# Mutating a minibinder against UPF0145 protein ENM90_02930

The target is UPF0145 protein ENM90_02930, from a Desulfurococcaceae archaeon.

Target sequence: MEVNGVIVVTTNTIPGYRIKEVKGLVVGIAARASHFGRDLAALLKNIAGGEVKVYIELLNRAKEEAIMRMVQEAKARGANAVVGFRLATTNISAGVAELYAYGTAVVVEKE

Starting binder sequence: SRPPEMDREMDASMQRFLGLLARRVDLLIDAGDYARALVVYRFARNFGRANRVPGAEADERYMERRLREAQ

The predicted pose of the binder on its target:
Amino acid sequence: MEVNGVIVVTTNTIPGYRIKEVKGLVVGIAARASHFGRDLAALLKNIAGGEVKVYIELLNRAKEEAIMRMVQEAKARGANAVVGFRLATTNISAGVAELYAYGTAVVVEKE
Amino acid sequence: SRPPEMDREMDASMQRFLGLLARRVDLLIDAGDYARALVVYRFARNFGRANRVPGAEADERYMERRLREAQ
Repeated sequence: MEVNGVIVVTTNTIPGYRIKEVKGLVVGIAARASHFGRDLAALLKNIAGGEVKVYIELLNRAKEEAIMRMVQEAKARGANAVVGFRLATTNISAGVAELYAYGTAVVVEKE
Repeated sequence: SRPPEMDREMDASMQRFLGLLARRVDLLIDAGDYARALVVYRFARNFGRANRVPGAEADERYMERRLREAQ
């Protein structure tokens, strides 16, 4: 997958490329996702599919924000790829957790 | 300058969600289901406040007024 010119993969390598330089850990955090959910279970009993659909769209936007921020940090370090990409959460019990995108920023070149 | 976490698309999506929740509160009040209307209202209030959603105070005041008038 490519995000703003940065290759992003869950693997530690990219087929057809060699890692020229390691730029270190990069992290993106979705800043606005952390406070949705104290009453989420009760809410779901009282809404329809239209409201649920928009809520799911919010979660997807939070994921996109986290990935974009991680990629921005990788670019700032001069990287063109992120390997070992992962998504993680830290506060799922609060409803919509802080979403983290992280990985190792690297400079790759075609073999 | 804008707050670091502010994204026009995220703000718009959160505003849309709050609008839908306020509409759900209206529908539940019109149906006489005040208990469920309160559940949706409390979630919407907490969501708007916690995420600092632009315009959330207007939605909150509107829902409160509707609930007060219905009682």

All structures and binding effects here are computed predictions, not measurements.

## 1. Met10Phe and Arg24Lys

Introduce Met10Phe and Arg24Lys into the binder and what you get is a decline in predicted binding. In the parent, here the starting design, helix 1 rests Met10 against target Arg61 and Ala62, while its Arg24 forms a salt bridge with target Glu51. The mutant cannot be placed reliably, so either the rigid ring or lysine's shorter reach could be responsible.

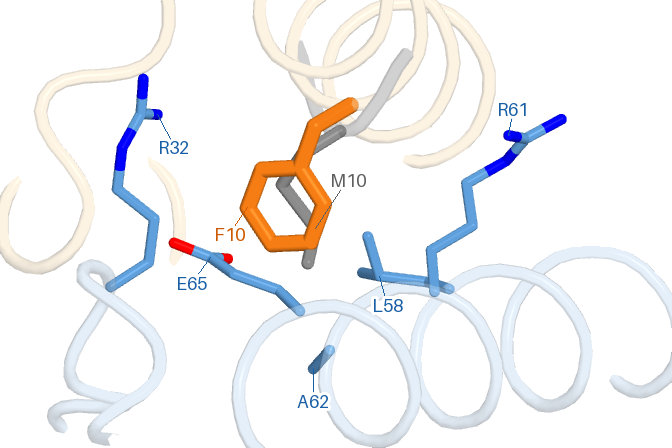
Met10Phe near target Arg61 and Ala62, with the old side chain gray, the new one orange and target residues blue. Each close-up shows one of several predicted models, with close polar atoms joined by dashes; some don't hold up in repeat predictions, and the text doesn't count them.

## 2. Met14Tyr, Phe17Lys, Val39Thr and Asn51Glu

The short version for Met14Tyr, Phe17Lys, Val39Thr and Asn51Glu: much worse predicted binding. The parent's Met14 and Asn51 meet target Arg32, its Val39 touches target Ala42, and its Phe17 lies against target Glu51, Val54, Tyr55 and Leu58. A charge in that largely hydrophobic patch is plausibly costly, but there is no dependable model of the complex, and no mutation is isolated.

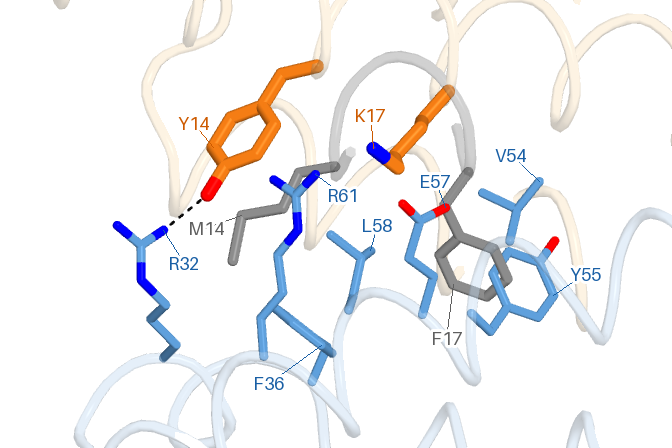
Phe17Lys and Met14Tyr with target Arg32, Val54, Tyr55 and Leu58.

## 3. Arg16Lys, Phe47Ile and Ala50Glu

The Arg16Lys, Phe47Ile and Ala50Glu mutant shows poorer predicted binding. The parent's Arg16 pairs with target Glu57, while on helix 2 its Phe47 meets target Leu58 and its Ala50 meets target His35. Branching at 47 or bulk and charge at 50 may fit badly, though the new contacts are uncertain.

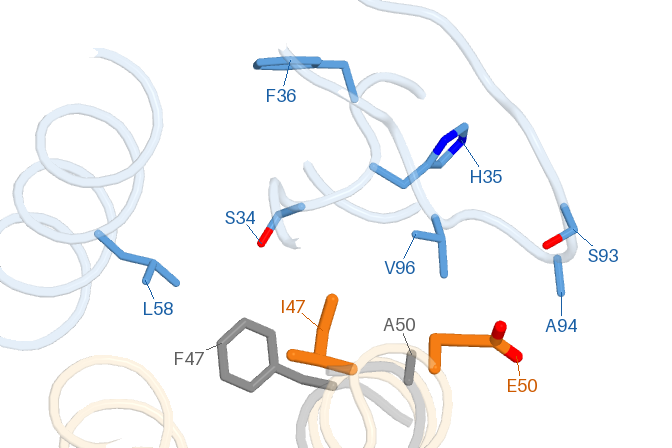
Ala50Glu and Phe47Ile near target His35, Phe36 and Leu58.

## 4. Ser13Tyr, Leu20Lys and Val53Gln

Introduce Ser13Tyr, Leu20Lys and Val53Gln and computed binding declines. The parent's Ser13 touches target Leu58 and hydrogen-bonds to target Arg61, its Leu20 covers target Glu51 and Val54, and its loop residue Val53 grazes target Arg32. No convincing bound arrangement emerges, leaving crowding by tyrosine and lost hydrophobic contact as guesses.

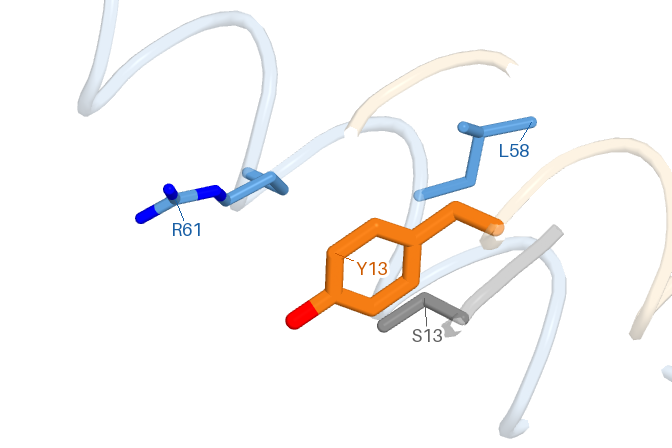
Ser13Tyr beside target Leu58 and Arg61.

## 5. Phe17Tyr and Phe47Met

The short version for Phe17Tyr with Phe47Met: binding is expected to be worse. Both parent rings touch target Leu58. Tyrosine adds a hydroxyl that may be hard to bury, while methionine trades a ring for a flexible chain. The mutant's placement is unresolved, and this pair alone cannot separate the effects.

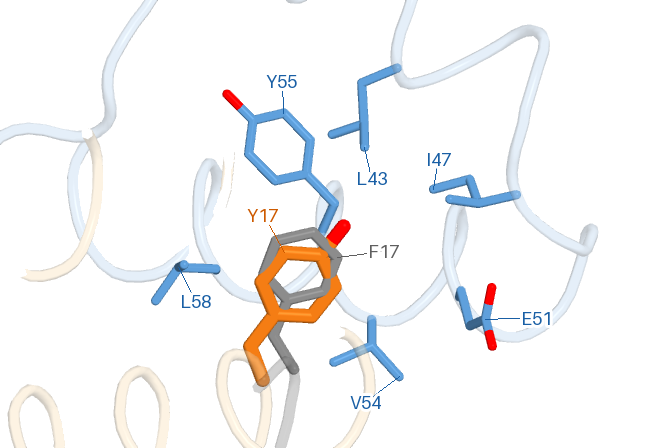
Phe17Tyr among target Glu51, Val54, Tyr55 and Leu58.

## 6. Arg36Leu and Asn51Thr

The Arg36Leu and Asn51Thr mutant shows far poorer predicted binding. On the parent's helix 2, Arg36 leans on target Asn46, and binder Asn51 makes a backbone hydrogen bond to target Arg32. Leucine lacks arginine's reach and polar tip, and branched threonine could disturb the helix end, but no trustworthy complex is available to check either idea. The starting design remains the parent.

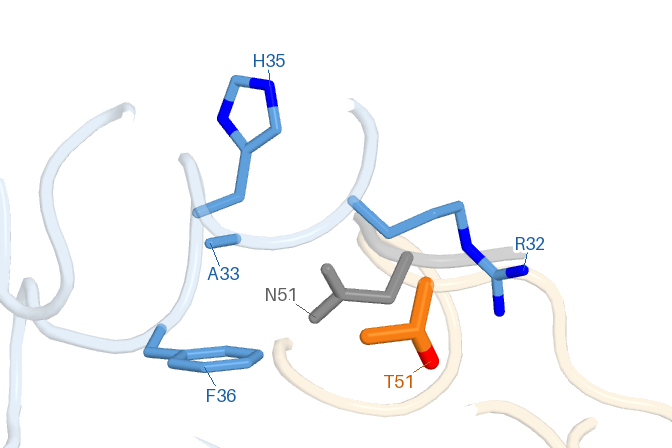
Asn51Thr, overlaid on the parent's pose, near target Arg32, Ala33, His35 and Phe36.

## 7. Pro3Leu and Ala50Gly

Introduce Pro3Leu and Ala50Gly and what you get is a large improvement in predicted binding. Early in binder helix 1, Pro3 has no steady partner, whereas Leu3 reaches target Met68 and Arg69. Binder Met6 also gains contact with target Glu64. Binder Gly50 only brushes target His35, where alanine sat more snugly. The added hydrophobic contact is an attractive explanation, although the mutations are not tested apart. Both carry forward.

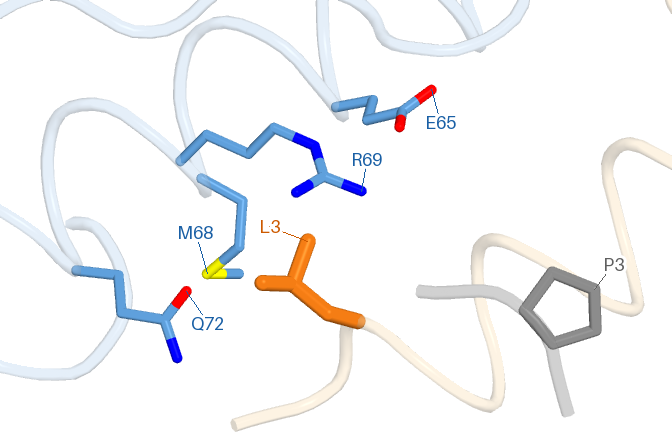
Pro3Leu, with the old binder overlaid on the new pose, beside target Met68, Arg69 and Gln72.

## 8. Arg16Lys and Leu20Ala

The short version for Arg16Lys with Leu20Ala: about the same predicted binding. Lysine keeps the salt bridge to target Glu57 and touches target Val54. Alanine gives up most of leucine's contact with target Glu51 and Val54, and binder Phe17 also leaves target Glu51. New packing by binder Met10, Met14 and Leu21 may compensate. The parent is kept.

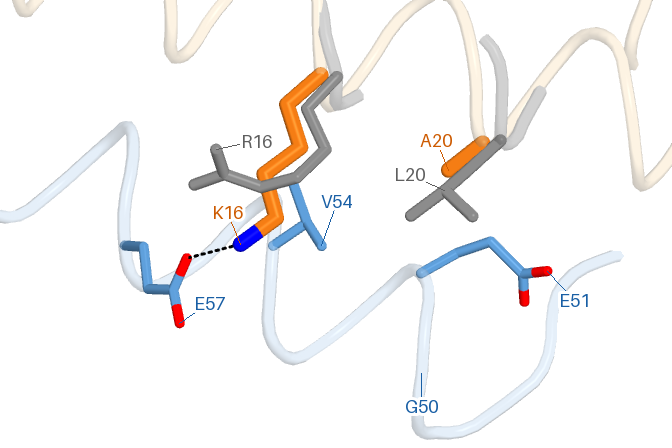
Arg16Lys and Leu20Ala with target Glu51, Val54 and Glu57.

## 9. Glu9Ala, Asp11Asn, Tyr34Arg and Asn51Glu

The Glu9Ala, Asp11Asn, Tyr34Arg and Asn51Glu mutant shows better predicted binding. Binder Glu51 keeps the backbone hydrogen bond to target Arg32 and settles against the target loop at Arg32, Ala33, His35 and Phe36. It also hydrogen-bonds to that loop's His35 and to the backbone of Ala33, Ser34 and His35. A carboxylate suits such a site because it can accept bonds from neighboring backbone NH groups.

Meanwhile, binder Ala9 loses the salt bridge to target Arg61, binder Asn11 trades a salt bridge to target Arg32 for a hydrogen bond, and binder Ser13 gains a bond to target Glu57. Binder position 34 has no steady contact either way. The loop contacts plausibly drive the gain, but it belongs to the whole set, which becomes the new parent.

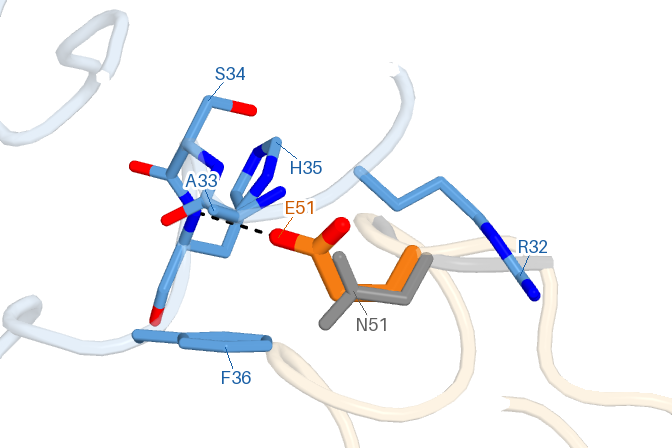
Asn51Glu with target Arg32, Ala33, Ser34, His35 and Phe36.

## 10. Arg2Pro, Leu27Ala and Phe47Met

Introduce Arg2Pro, Leu27Ala and Phe47Met and computed binding improves. Proline, often comfortable at the start of a helix, nestles against target Met68, which arginine only skimmed. Binder Met47 retains phenylalanine's contacts with target Phe36 and Leu58, and binder position 27 stays off the interface. All three carry forward. Methionine's acceptance here hints that Phe17Tyr was the liability in mutant 5, though the backgrounds differ.

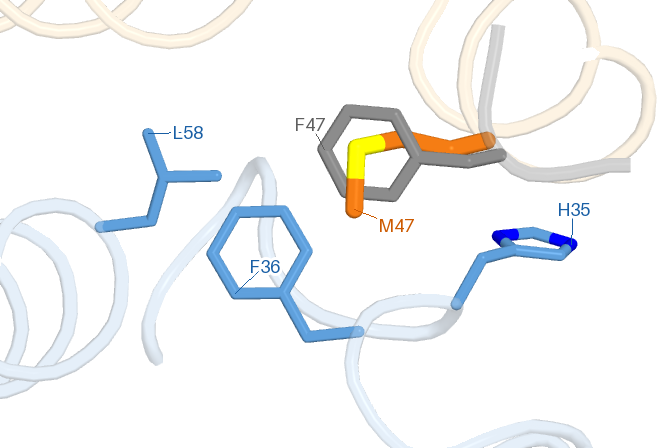
Phe47Met near target His35, Phe36 and Leu58.

## 11. Glu51Asp and Arg52Lys

The short version for Glu51Asp with Arg52Lys: worse predicted binding. Aspartate still meets target Arg32 and the backbone of target Ser34, but loses the rest of glutamate's loop contacts. Binder Lys52 adds a backbone hydrogen bond to target Arg32, while binder Met10 and Met14 slip off target Phe36. With the charges unchanged, aspartate's shorter reach is the likely problem.

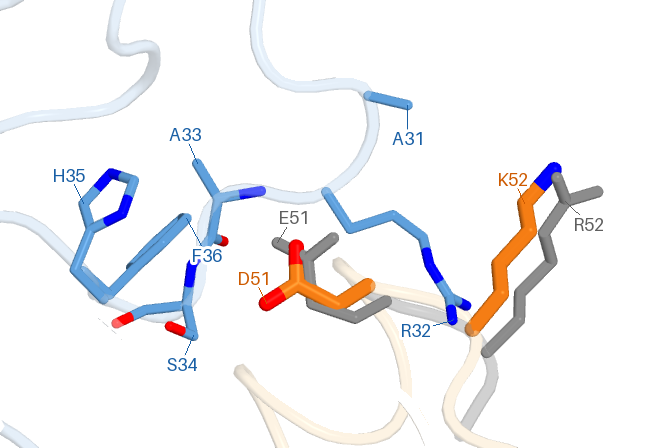
Glu51Asp and Arg52Lys beside target Ala31 through Phe36.

## 12. Ala9Glu, Ser13Leu and Glu51Asn

The Ala9Glu, Ser13Leu and Glu51Asn mutant shows much poorer predicted binding. Binder Glu9 restores the salt bridge to target Arg61, and binder Leu13 replaces serine's hydrogen bonds to target Glu57 and Arg61 with packing. Binder Asn51 keeps only the backbone bond to target Arg32, and the binder's Ser1 and Pro2 lose their hold on target Gln72 and Met68. The recovered salt bridge apparently cannot offset these losses.

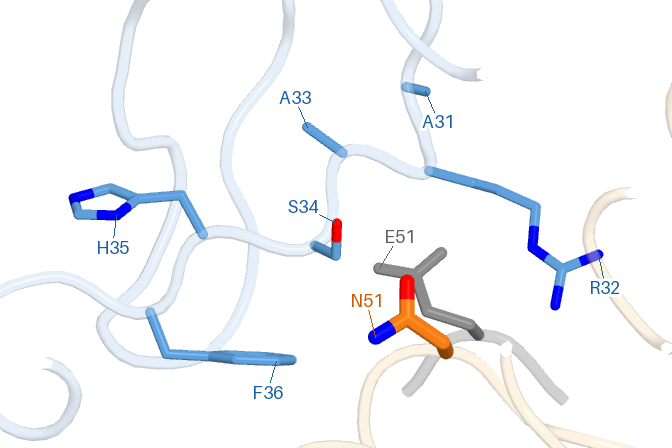
Glu51Asn alongside target Ala31 through Phe36.

## 13. Pro2Gln and Ala9Tyr

Introduce Pro2Gln and Ala9Tyr and what you get is a steep decline in predicted binding. Glutamine merely grazes target Met68, where proline packed, and binder Leu3 loses that partner too. Tyrosine, like alanine, hardly engages target Arg61. Binder Glu51 gains a salt bridge to target Arg32, but binder Ser13 and Leu20 shed contacts, suggesting that helix 1 sits less well.

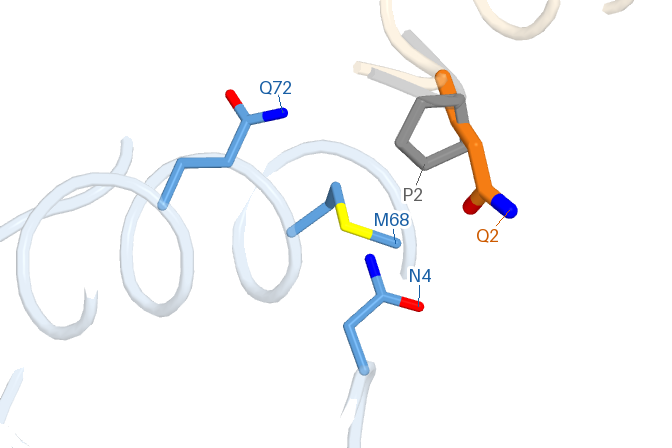
Pro2Gln near target Asn4, Met68 and Gln72.

## 14. Met14Asp and Glu64Leu

The short version for Met14Asp with Glu64Leu: binding is expected to be far worse. The parent's Met14 lies against target Phe36 and Leu58, whereas its Glu64, on helix 3, has no steady target contact. The mutant's binding mode is unclear, but a short, charged side chain facing hydrophobic residues is the natural suspect.

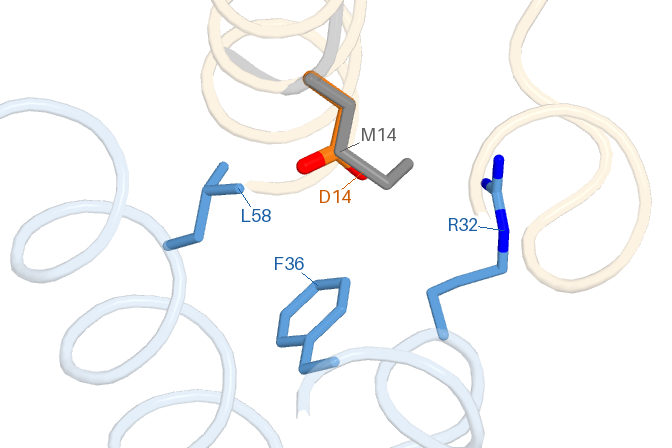
Met14Asp, overlaid on the parent's pose, with target Arg32, Phe36 and Leu58.

## 15. Pro2Asn, Met10His, Phe17Lys and Leu20Trp

The Pro2Asn, Met10His, Phe17Lys and Leu20Trp mutant shows far poorer computed binding. Polar side chains replace the parent's nonpolar contacts with target Met68, Phe36 and the patch around Tyr55, while a bulky ring replaces the leucine beside target Val54. Helix 1 probably loses its fit, though the model offers no reliable placement and no single culprit.

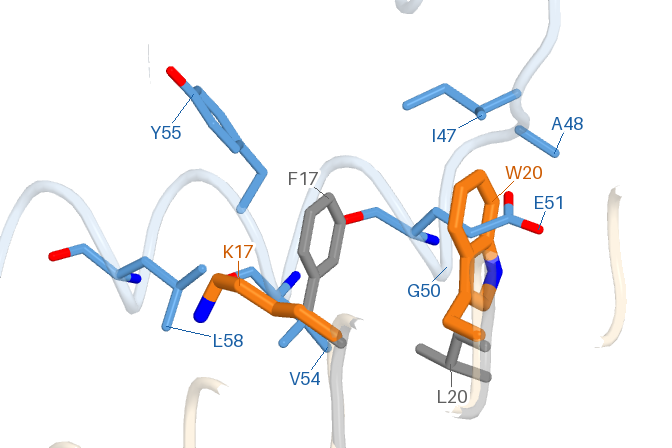
Phe17Lys and Leu20Trp, overlaid on the parent's pose, near target Glu51, Val54, Tyr55 and Leu58.

## 16. Ser13Leu, Leu28Asn, Gly50Arg and Glu51Asn

Introduce Ser13Leu, Leu28Asn, Gly50Arg and Glu51Asn and predicted binding falls sharply. Binder Leu13 again swaps hydrogen bonds for packing, and binder Asn51 holds only target Arg32. Binder Asn28 skims target Asn46 as leucine did, and binder Arg50 makes only glancing contacts. Mutant 12 shares Ser13Leu and Glu51Asn, which points to the lost hydrogen bonds without separating the two positions.

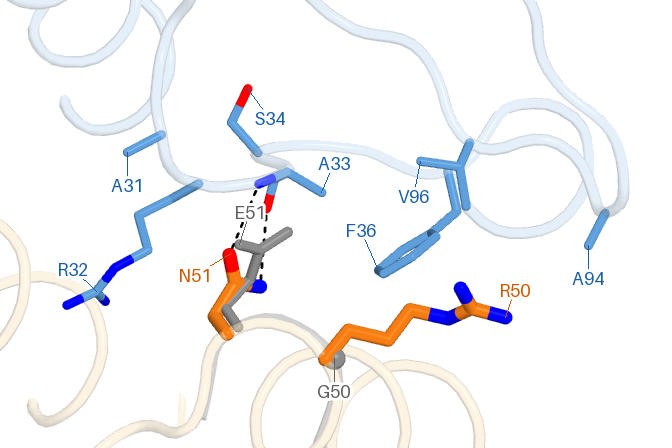
Glu51Asn and Gly50Arg with target Arg32, Phe36, Ala94 and Val96.

## What this target wants from a binder

The best design is mutant 10, predicted to bind far better than the start. It carries Arg2Pro, Pro3Leu, Glu9Ala, Asp11Asn, Leu27Ala, Tyr34Arg, Phe47Met, Ala50Gly and Asn51Glu.

Final binder sequence: SPLPEMDRAMNASMQRFLGLLARRVDALIDAGDRARALVVYRFARNMGRGERVPGAEADERYMERRLREAQ

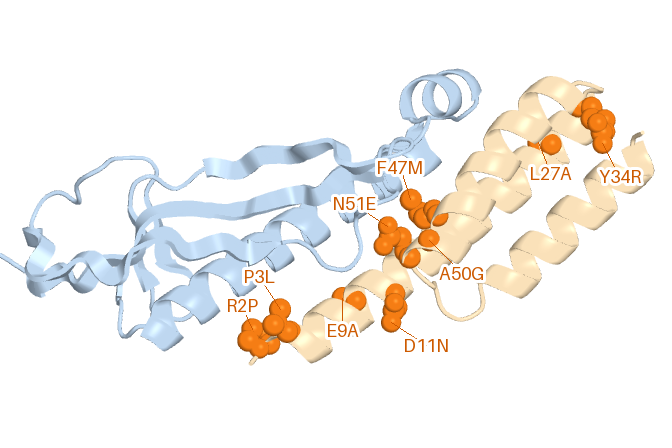
The final complex, with the target pale blue, the binder pale orange and side chains that differ from the start as orange spheres.

The predictions favor a hydrophobic stripe along binder helix 1: Pro2 and Leu3 on target Met68, methionines at 10 and 14 against target Phe36, and phenylalanine at 17 on target Val54, Tyr55 and Leu58. From helix 2, binder Val39, Val40 and Phe43 cover the target around Ala42 and Leu43, and binder Met47 meets target Phe36 and Leu58.

Among polar contacts, they favor glutamate at binder position 51, long enough to hydrogen-bond along the target's Arg32 to His35 loop, although it does not rescue mutant 2. Small, polar binder Ser13 suits target Glu57 and Arg61. Positive side chains at binder positions 16 and 24 pair with target Glu57 and Glu51, and binder Asp7 pairs with target Arg32. The salt bridge from binder position 9 appears dispensable, and position 20 tolerates alanine alongside Arg16Lys.

The predictions disfavor charged or polar replacements in the hydrophobic stripe, shorter side chains at binder position 51, and bulk at 13 or 50, with the caution that each of these lessons comes from mutations made in combination.